# Mutating a nanobody against an Hpt domain-containing protein

The target was an Hpt domain-containing protein from a Chloroflexota bacterium.

Target sequence: MPLDHSALEKYREFMGEDADAFIADLVQTFLTSAPKALEEMKTLLASEKRAEFVRAAHTLKSNSATVGANELRQLCEMMERQGNTVDAAALGTLLAQAVQEYQQAQNDLKALLGK

Starting nanobody sequence: QVQLQESGGGLVQAGGSLRLSCAASERTDSFNSIGWFRQGPGKEREFAAAIRLSDGKTYYADSVKGRFTISRDNDKNTVYLQMNSLKPDDTAVYYCAARPPEYVVFSPLSEDYDYWGQGTQVTVSS

Co-folded model of the target and the binder:
């Protein structure tokens, strides 16, 4: 799925001339932090640290929403809601899907920065 | 248990200046960002200014750029909003808000801030 542009349009309304620089800073911060968050979630799942996993999923959900990565946001929401209740295999499947959606979001966000 | 306390609001004539303060109950470097939002009569709460606390980068809404300056006192857990060249349209309740440190992406959206002060009234008369 392509990026959800509604958040970006709000930023353009708020920030005027500075919007492109602001959006570039948000996107660069997300591209730096999100892969680290996903690797941390893998470690937390493997260690059965479910409360910390859920908190990490909550944080990545919010950061994904901020840049319009809506499919990744939705997977993070599922992992947040299910992280204390489903077995490790099911949660691992959701996390693998989130890694794939991050890669798509990364491609879309890099294309956005190319302008 | 984070507490934010605004001060410095009041009545001022158009063209005047005010300085708002936001004192935090915890060290400011324990937040992603601290910012100011405002809500004018009959309007939605809107972003005014914020500072990202990891590197001191500042962000301003277009409506206040060039007139407002956000700054931080390293020693006092306090963020300031210097408001110059005030206009009647700047009349609003000004809220200090903070974004927790676990979020690394900055946001100008009010729904992404977890901690809020009670607000301070700024009234700009013509």
């Amino acid at each position: 799925m392509p990026l959800d542009h509604s958040a970006l349009e709000k930023y353009r309304e708020f920030m005027g001339e500075d919007a492109d620089a602001f959006i570039a800073d948000l996107v660069q911060t997300f591209l730096t932090s999100a892969p680290k968050a996903l690797e941390e979630m893998k470690t937390l799942l493997a260690s059965e640290k479910r409360a910390e996993f859920v908190r990490a999923a909550h944080t990545l959900k919010s950061n994904s929403a901020t840049v319009g990565a809506n499919e990744l946001r939705q997977l993070c929401e599922m992992m947040e809601r299910q992280g204390n209740t489903v077995d490790a295999a099911a949660l691992g499947t959701l996390l693998a899907q989130a890694v794939q959606e991050y890669q798509q979001a990364q491609n879309d966000l890099k294309a956005l920065l190319g302008k | 248990q984070v507490q934010l306390q605004e001060s410095g609001g009041g009545l001022v004539q158009a063209g005047g200046s005010l300085r708002l303060s936001c004192a935090a109950s915890e060290r400011t470097d324990s937040f992603n960002s601290i910012g100011w939002f405002r809500q004018g009569p009959g309007k939605e709460r809107e972003f005014a200014a914020a500072i990202r606390l990891s590197d001191g980068k500042t962000y301003y809404a277009d409506s206040v750029k060039g007139r407002f300056t956000i700054s931080r006192d390293n020693d006092k857990n306090t963020v300031y909003l210097q408001m110059n060249s005030l206009k009647p349209d700047d009349t609003a309740v000004y809220y200090c808000a903070a974004r927790p440190p676990e979020y690394v992406v900055f946001s100008p959206l009010s729904e992404d801030y977890d901690y809020w002060g009670q607000g301070t009234q700024v009234t700009v008369s013509s």

All structures and binding effects described here were computed, not measured.

## Step 1: P108L/Y113M

Both mutations lay in the binder's CDR3 loop. Pro108 rested against target Tyr11 and Phe22, while Tyr113 had no lasting contact with the target.

The pair was predicted to strengthen binding and became the parent, the design on which further mutations were made. Leu108 kept both contacts, reached target Met15 and formed a backbone hydrogen bond to Tyr11. Binder Phe47, Ser107 and Leu109 gained contacts with target Phe14, Tyr11 and Lys10, respectively. Leucine offers a backbone NH and more hydrophobic reach than proline, which probably helped, although Y113M may have contributed.

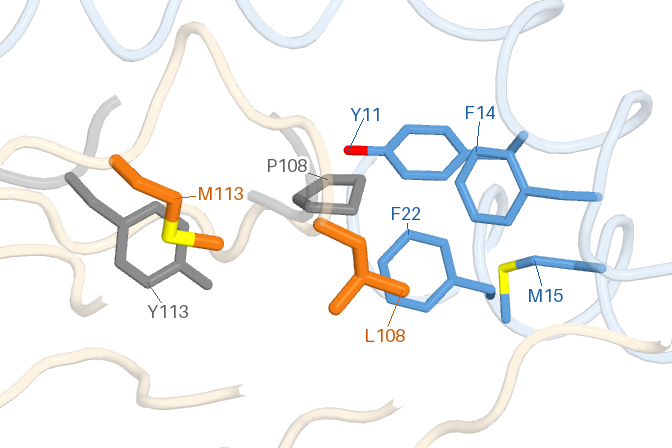
P108L/Y113M near target Tyr11, Phe14, Met15 and Phe22, with old side chains gray, new ones orange and target residues blue. These views use one predicted model apiece and draw its polar contacts as dashes; the text counts only contacts that most of the models share.

## Step 2: E102L/L108G

In CDR3, Glu102 only grazed target Thr59, whereas Leu108 lay against Tyr11, Met15 and Phe22.

This combination was predicted to be harmful and was dropped. Gly108 kept the backbone hydrogen bond but lost the packing. Leu102 remained peripheral, and binder Arg99 gained a hydrogen bond to target Ser62. The missing side chain at 108 was the likelier cause, suggesting that the backbone bond alone was not enough.

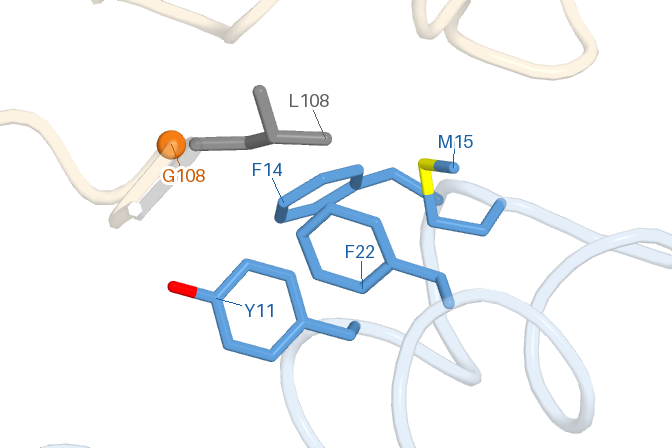
L108G beside target Tyr11, Phe14, Met15 and Phe22.

## Step 3: L108E

Glutamate replaced binder Leu108, which faced target Tyr11, Met15 and Phe22.

The mutation was predicted to be severely damaging, so the parent stayed. The variant could not be placed reliably on the target. Burying a carboxylate among aromatic rings and methionine would cost its hydration, a plausible reason for the result.

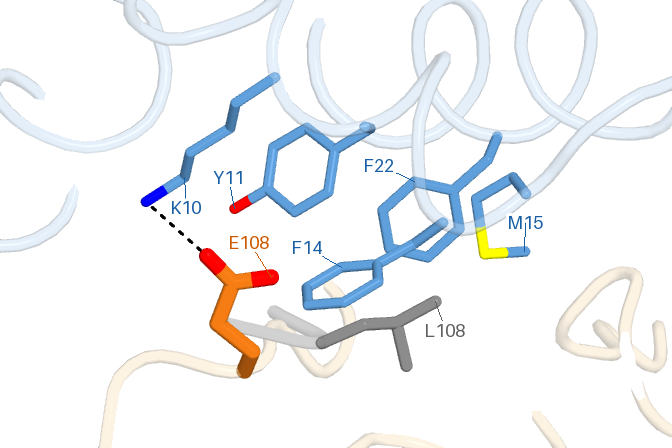
L108E with target Lys10, Tyr11, Phe14, Met15 and Phe22.

## Step 4: N32Q/P100L/V104A/F106Q

Asn32 in CDR1 and Pro100 in CDR3 had no persistent target partners. Further along CDR3, Val104 brushed target Thr29, Ser33 and Asn63, and Phe106 leaned on Phe22 and Leu26.

Together, the mutations were predicted to be advantageous and were carried forward. Gln32 and Leu100 remained out of contact, Ala104 stayed marginal, and Gln106 retained target Phe22 but lost Leu26. These contacts did not explain the gain, and no single mutation could be credited.

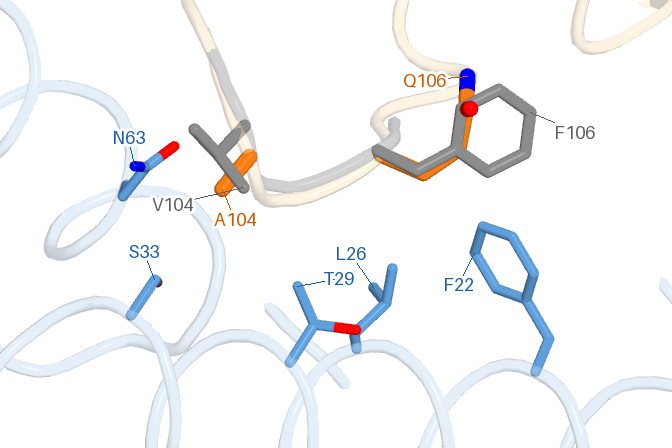
F106Q/V104A near target Phe22, Leu26, Thr29, Ser33 and Asn63.

## Step 5: E102G/L109F

Binder Glu102 lightly touched target Thr59, and Leu109, also in CDR3, sat against Lys10, Tyr11 and Phe14.

The pair was predicted to weaken binding greatly and was discarded. Phe109 additionally reached target Ala7, and binder Arg99 bonded to target Ser62. However, binder Ser107 and Leu108 lost their hydrogen bonds to target Tyr11, and binder Glu111 lost its salt bridge to Lys10. The bulky ring may have shifted the loop, or glycine may have loosened it.

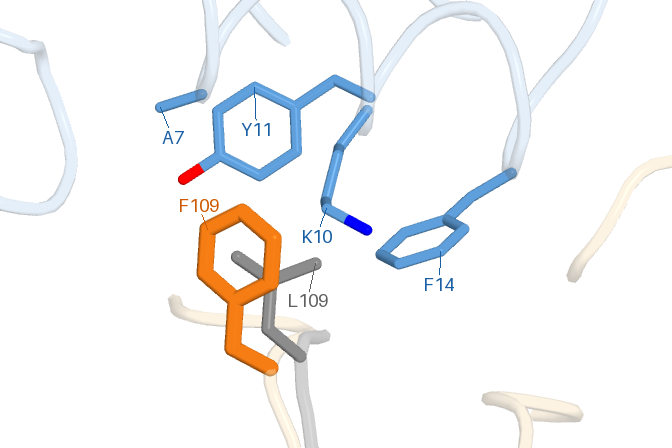
L109F beside target Ala7, Lys10, Tyr11 and Phe14.

## Step 6: A104H/V105T

Binder Ala104 lay at the edge of the interface, while its neighbor Val105 nestled among target Leu26, Thr29, Phe30, Asn63 and Thr66.

The change was predicted to be harmful, leaving the parent in place. His104 met target Ser33, and both new residues hydrogen-bonded to Asn63, histidine through its backbone. Thr105 lost contact with target Thr66. Threonine resembles valine in shape, but its hydroxyl probably suited this partly hydrophobic pocket less well. A cost from histidine could not be excluded.

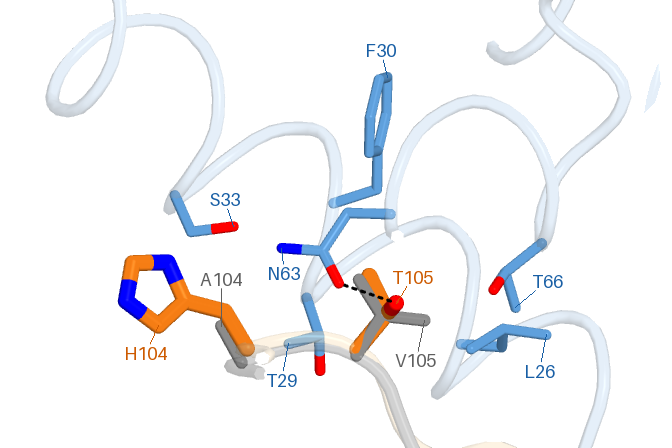
V105T/A104H with target Leu26, Thr29, Phe30, Ser33, Asn63 and Thr66.

## Step 7: R99G/E102D/Y103I/L109F

In CDR3, Arg99 skimmed target Ser62 and Asn63, and Glu102 skimmed Thr59. Binder Tyr103 hydrogen-bonded to target His58 and rested on Ser62, while binder Leu109 covered Lys10, Tyr11 and Phe14.

This set was predicted to be highly damaging and was not kept. Gly99 made no lasting contact, Asp102 and Ile103 both met target Thr59, and Ile103 also reached Asn63 but could not replace the bond to His58. Phe109 again reached target Ala7, and binder Glu111 again lost its salt bridge. Removing the tyrosine and enlarging residue 109 were both plausible causes.

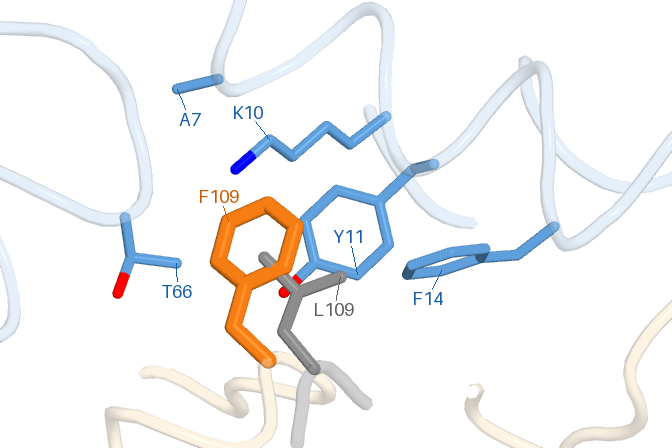
L109F with target Ala7, Lys10, Tyr11, Phe14 and Thr66.

## Step 8: R99Y

Tyrosine replaced binder Arg99, which made only glancing contact with target Ser62 and Asn63.

This single mutation was predicted to be helpful and entered the parent. Tyr99 merely brushed target Thr66, so direct contacts did not account for the benefit. The ring may instead have supported the conformation of CDR3.

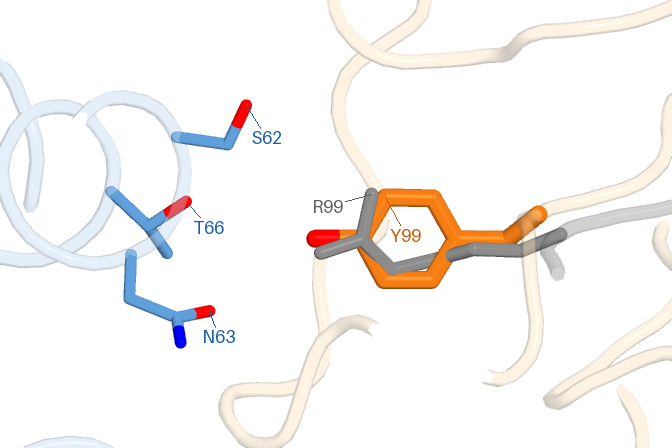
R99Y near target Ser62, Asn63 and Thr66.

## Step 9: L108I

Binder Leu108, now touching target Tyr11, Phe14, Met15 and Phe22, was exchanged for its isomer.

Isoleucine was predicted to weaken binding sharply, and leucine was retained. Ile108 kept the same partners and backbone bond. Binder Phe47 gained target Met15, while binder Ser107 lost its hydrogen bond to Tyr11. Such small differences hardly explained so large an effect, but branching closer to the backbone may have strained the loop or spoiled the fit.

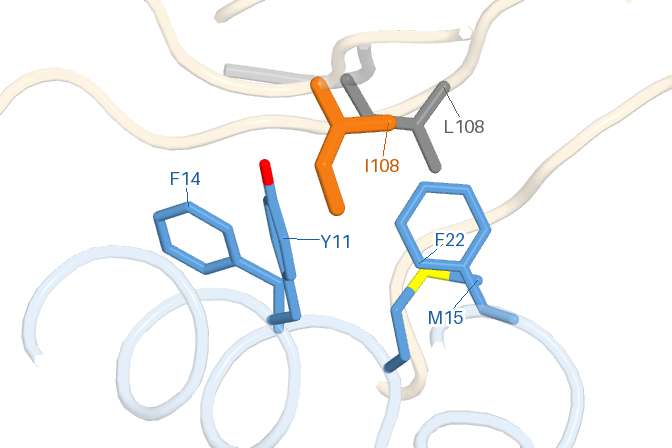
L108I beside target Tyr11, Phe14, Met15 and Phe22.

## Step 10: Y59H/L109I

Tyr59 in CDR2 lay against target Phe22, and binder Leu109 against Lys10, Tyr11 and Phe14.

The pair was predicted to be advantageous and gave the new parent. Both replacements kept those partners, and framework Lys65 gained packing against target Asp18. Meanwhile, binder Gln106 lost target Phe22, and the binder's Ser107 hydrogen bond and Glu111 salt bridge disappeared. The contacts left the gain unexplained, but suggested that those two polar links were dispensable.

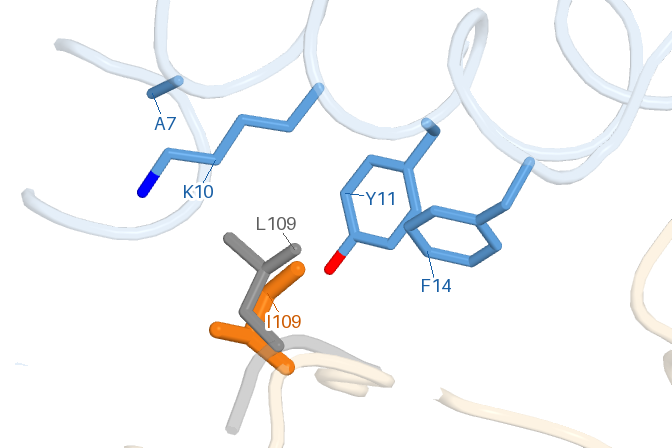
L109I near target Ala7, Lys10, Tyr11 and Phe14.

## Step 11: H59Y/A104Q/V105L/L108P

Binder His59 touched target Phe22, and Ala104 was peripheral. Val105 filled the pocket around target Leu26 and Phe30, and Leu108 covered the Tyr11 patch. Their backbones hydrogen-bonded to target Asn63 and Tyr11, respectively.

Changing all four was predicted to be very harmful, and the parent stood. No dependable model of the complex emerged. Proline cannot donate a backbone hydrogen bond, and leucine at 105 may have crowded the pocket, but their effects could not be separated.

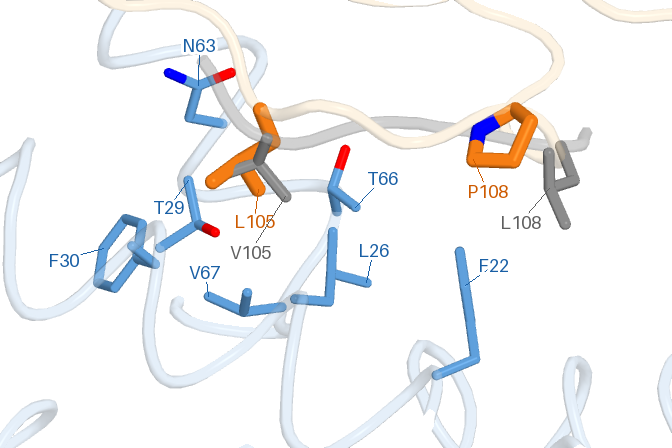
V105L/L108P with target Phe22, Leu26, Thr29, Phe30, Asn63 and Thr66.

## Step 12: A104G/L108P

Binder Ala104 grazed target Thr29, Ser33 and Asn63, while Leu108 engaged the target's Tyr11 patch through both side chain and backbone.

These mutations were predicted to weaken binding greatly and were set aside. The binding arrangement was again uncertain. Restoring proline probably removed what leucine had supplied, although the starting design had accommodated Pro108, so flexibility from Gly104 or the intervening mutations may also have mattered.

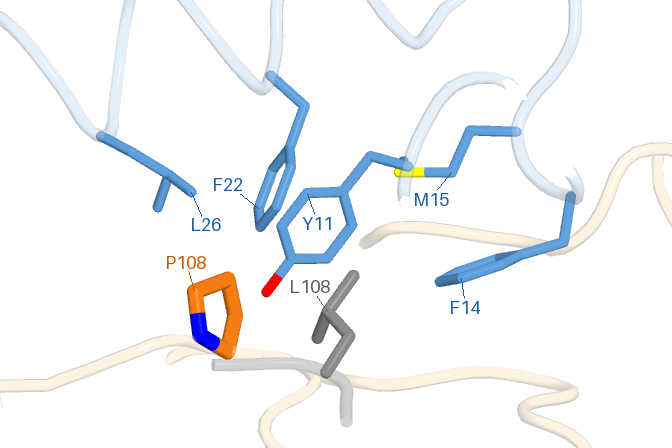
L108P, with the variant laid onto the parent's pose, near target Tyr11, Phe14, Met15, Phe22 and Leu26.

## Step 13: Y103W/S107T

Binder Tyr103 hydrogen-bonded to target His58 and lay along His58, Thr59 and Ser62. Binder Ser107 scarcely reached target Tyr11.

The pair was predicted to be severely damaging and was rejected. Trp103 sat differently, against target Ala37, Ala56 and Thr59, with a backbone hydrogen bond to Ser33. Thr107 stayed marginal. The larger ring, lacking tyrosine's hydroxyl, probably could not reproduce the fit at target His58, though threonine may have added to the cost.

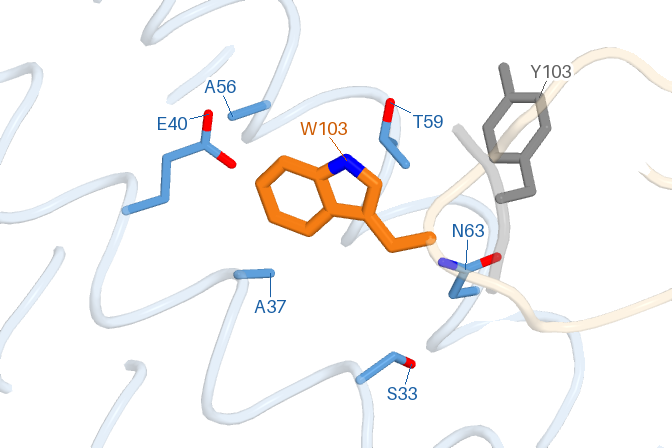
Y103W, with the parent laid onto the new pose, near target Ser33, Ala37, Ala56 and Thr59.

## Step 14: H59K/Y99L/Y103R/V105I

Binder His59 contacted target Phe22, and Tyr99 brushed target Thr66. Tyr103 held the target's His58 site, and Val105 its Leu26 pocket.

The combination was predicted to be highly harmful, so nothing was carried forward. Lys59 added target Met15, but Leu99 lost contact and Arg103 kept only target Ser62. Ile105 preserved the packing without the backbone bond to target Asn63, and binder Lys65 no longer packed against Asp18. The lost hydrogen bonds at 103 and 105 may have contributed, as may removal of the favorable Tyr99.

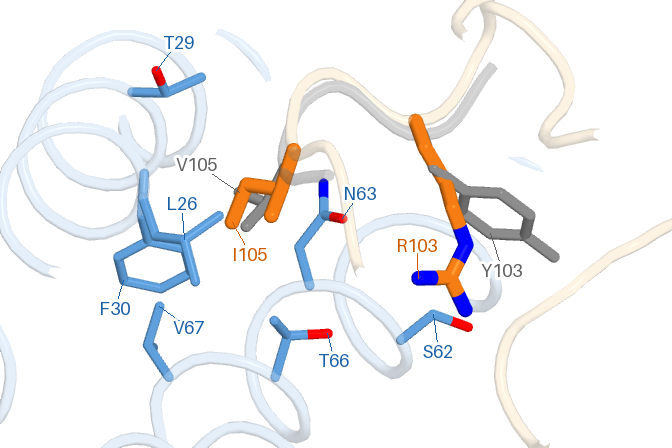
V105I/Y103R near target Leu26, Thr29, Phe30, Ser62, Asn63 and Thr66.

## Step 15: A104S/L108F

Binder Ala104 sat loosely by target Thr29, Ser33 and Asn63, and Leu108 fitted against target Tyr11, Phe14, Met15 and Phe22.

This pair was predicted to be strongly damaging, and the parent was unchanged. No trustworthy placement was found, so new contacts could not be assigned. A rigid phenyl ring may have been too bulky at 108, although serine's effect was not isolated.

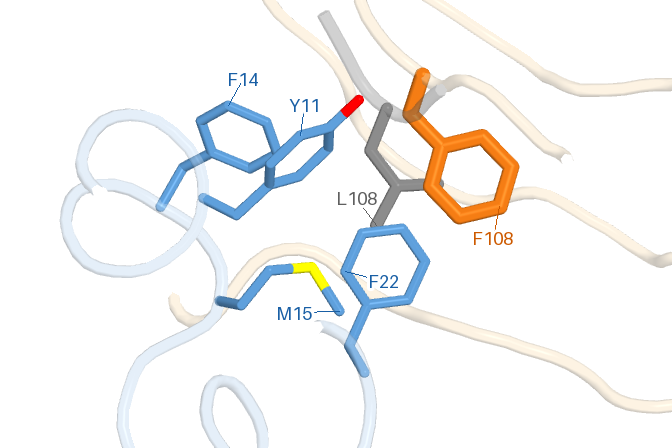
L108F with target Tyr11, Phe14, Met15 and Phe22.

## Step 16: V105W

Tryptophan replaced binder Val105, which contacted target Leu26, Thr29, Phe30, Asn63 and Thr66.

The mutation was predicted to weaken binding greatly and was not adopted. Trp105 touched only target Leu26 and Thr29 and lost the backbone bond to Asn63. Packing between binder Lys65 and target Asp18 also disappeared. The indole was probably too large to enter the pocket.

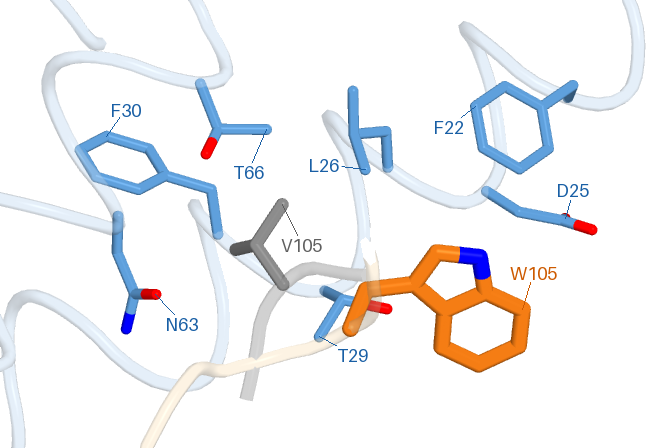
V105W beside target Leu26, Thr29, Phe30, Asn63 and Thr66.

## The resulting design and what the predictions favored

The best design arose in step 10 and carried N32Q/Y59H/R99Y/P100L/V104A/F106Q/P108L/L109I/Y113M. Together, these mutations were predicted to strengthen binding greatly over the start, with a confidently modelled interface.

Final sequence: QVQLQESGGGLVQAGGSLRLSCAASERTDSFQSIGWFRQGPGKEREFAAAIRLSDGKTHYADSVKGRFTISRDNDKNTVYLQMNSLKPDDTAVYYCAAYLPEYAVQSLISEDMDYWGQGTQVTVSS

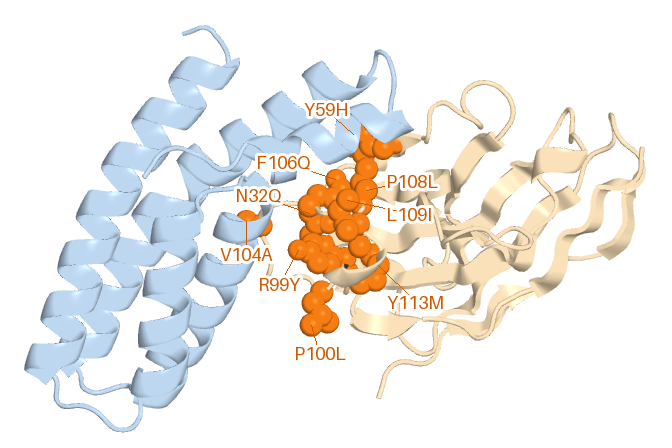
The final complex, with the target pale blue, the binder pale orange and side chains that differ from the start as orange spheres.

The predictions favored a CDR3 that fitted the target's helices through closely matched side chains. Leu108 covered target Tyr11, Phe14, Met15 and Phe22 and supplied a backbone hydrogen bond, with aliphatic Ile109 alongside. Small, nonpolar Val105 suited the pocket between target Leu26, Phe30 and Asn63. Tyr103 combined packing with a hydrogen bond to target His58, and tyrosine was preferred to arginine at 99 despite little contact.

Around this core, binder Phe47 and His59 rested on target Phe14 and Phe22, and binder Asp62 bonded backbone to backbone with Phe14. The binder's positively charged Arg52 and Lys65 formed salt bridges with target Asp25 and Asp18. Of these supporting positions, only 59 was varied.

The clearest things to avoid, each tested alone, were glutamate or isoleucine at 108 and tryptophan at 105. Combined mutations also argued, less directly, against glycine, proline or phenylalanine at 108, polar or larger residues at 105, phenylalanine at 109 and replacing Tyr103. Overall, the predictions favored matching shape and preserved backbone hydrogen bonds over added hydrophobic bulk.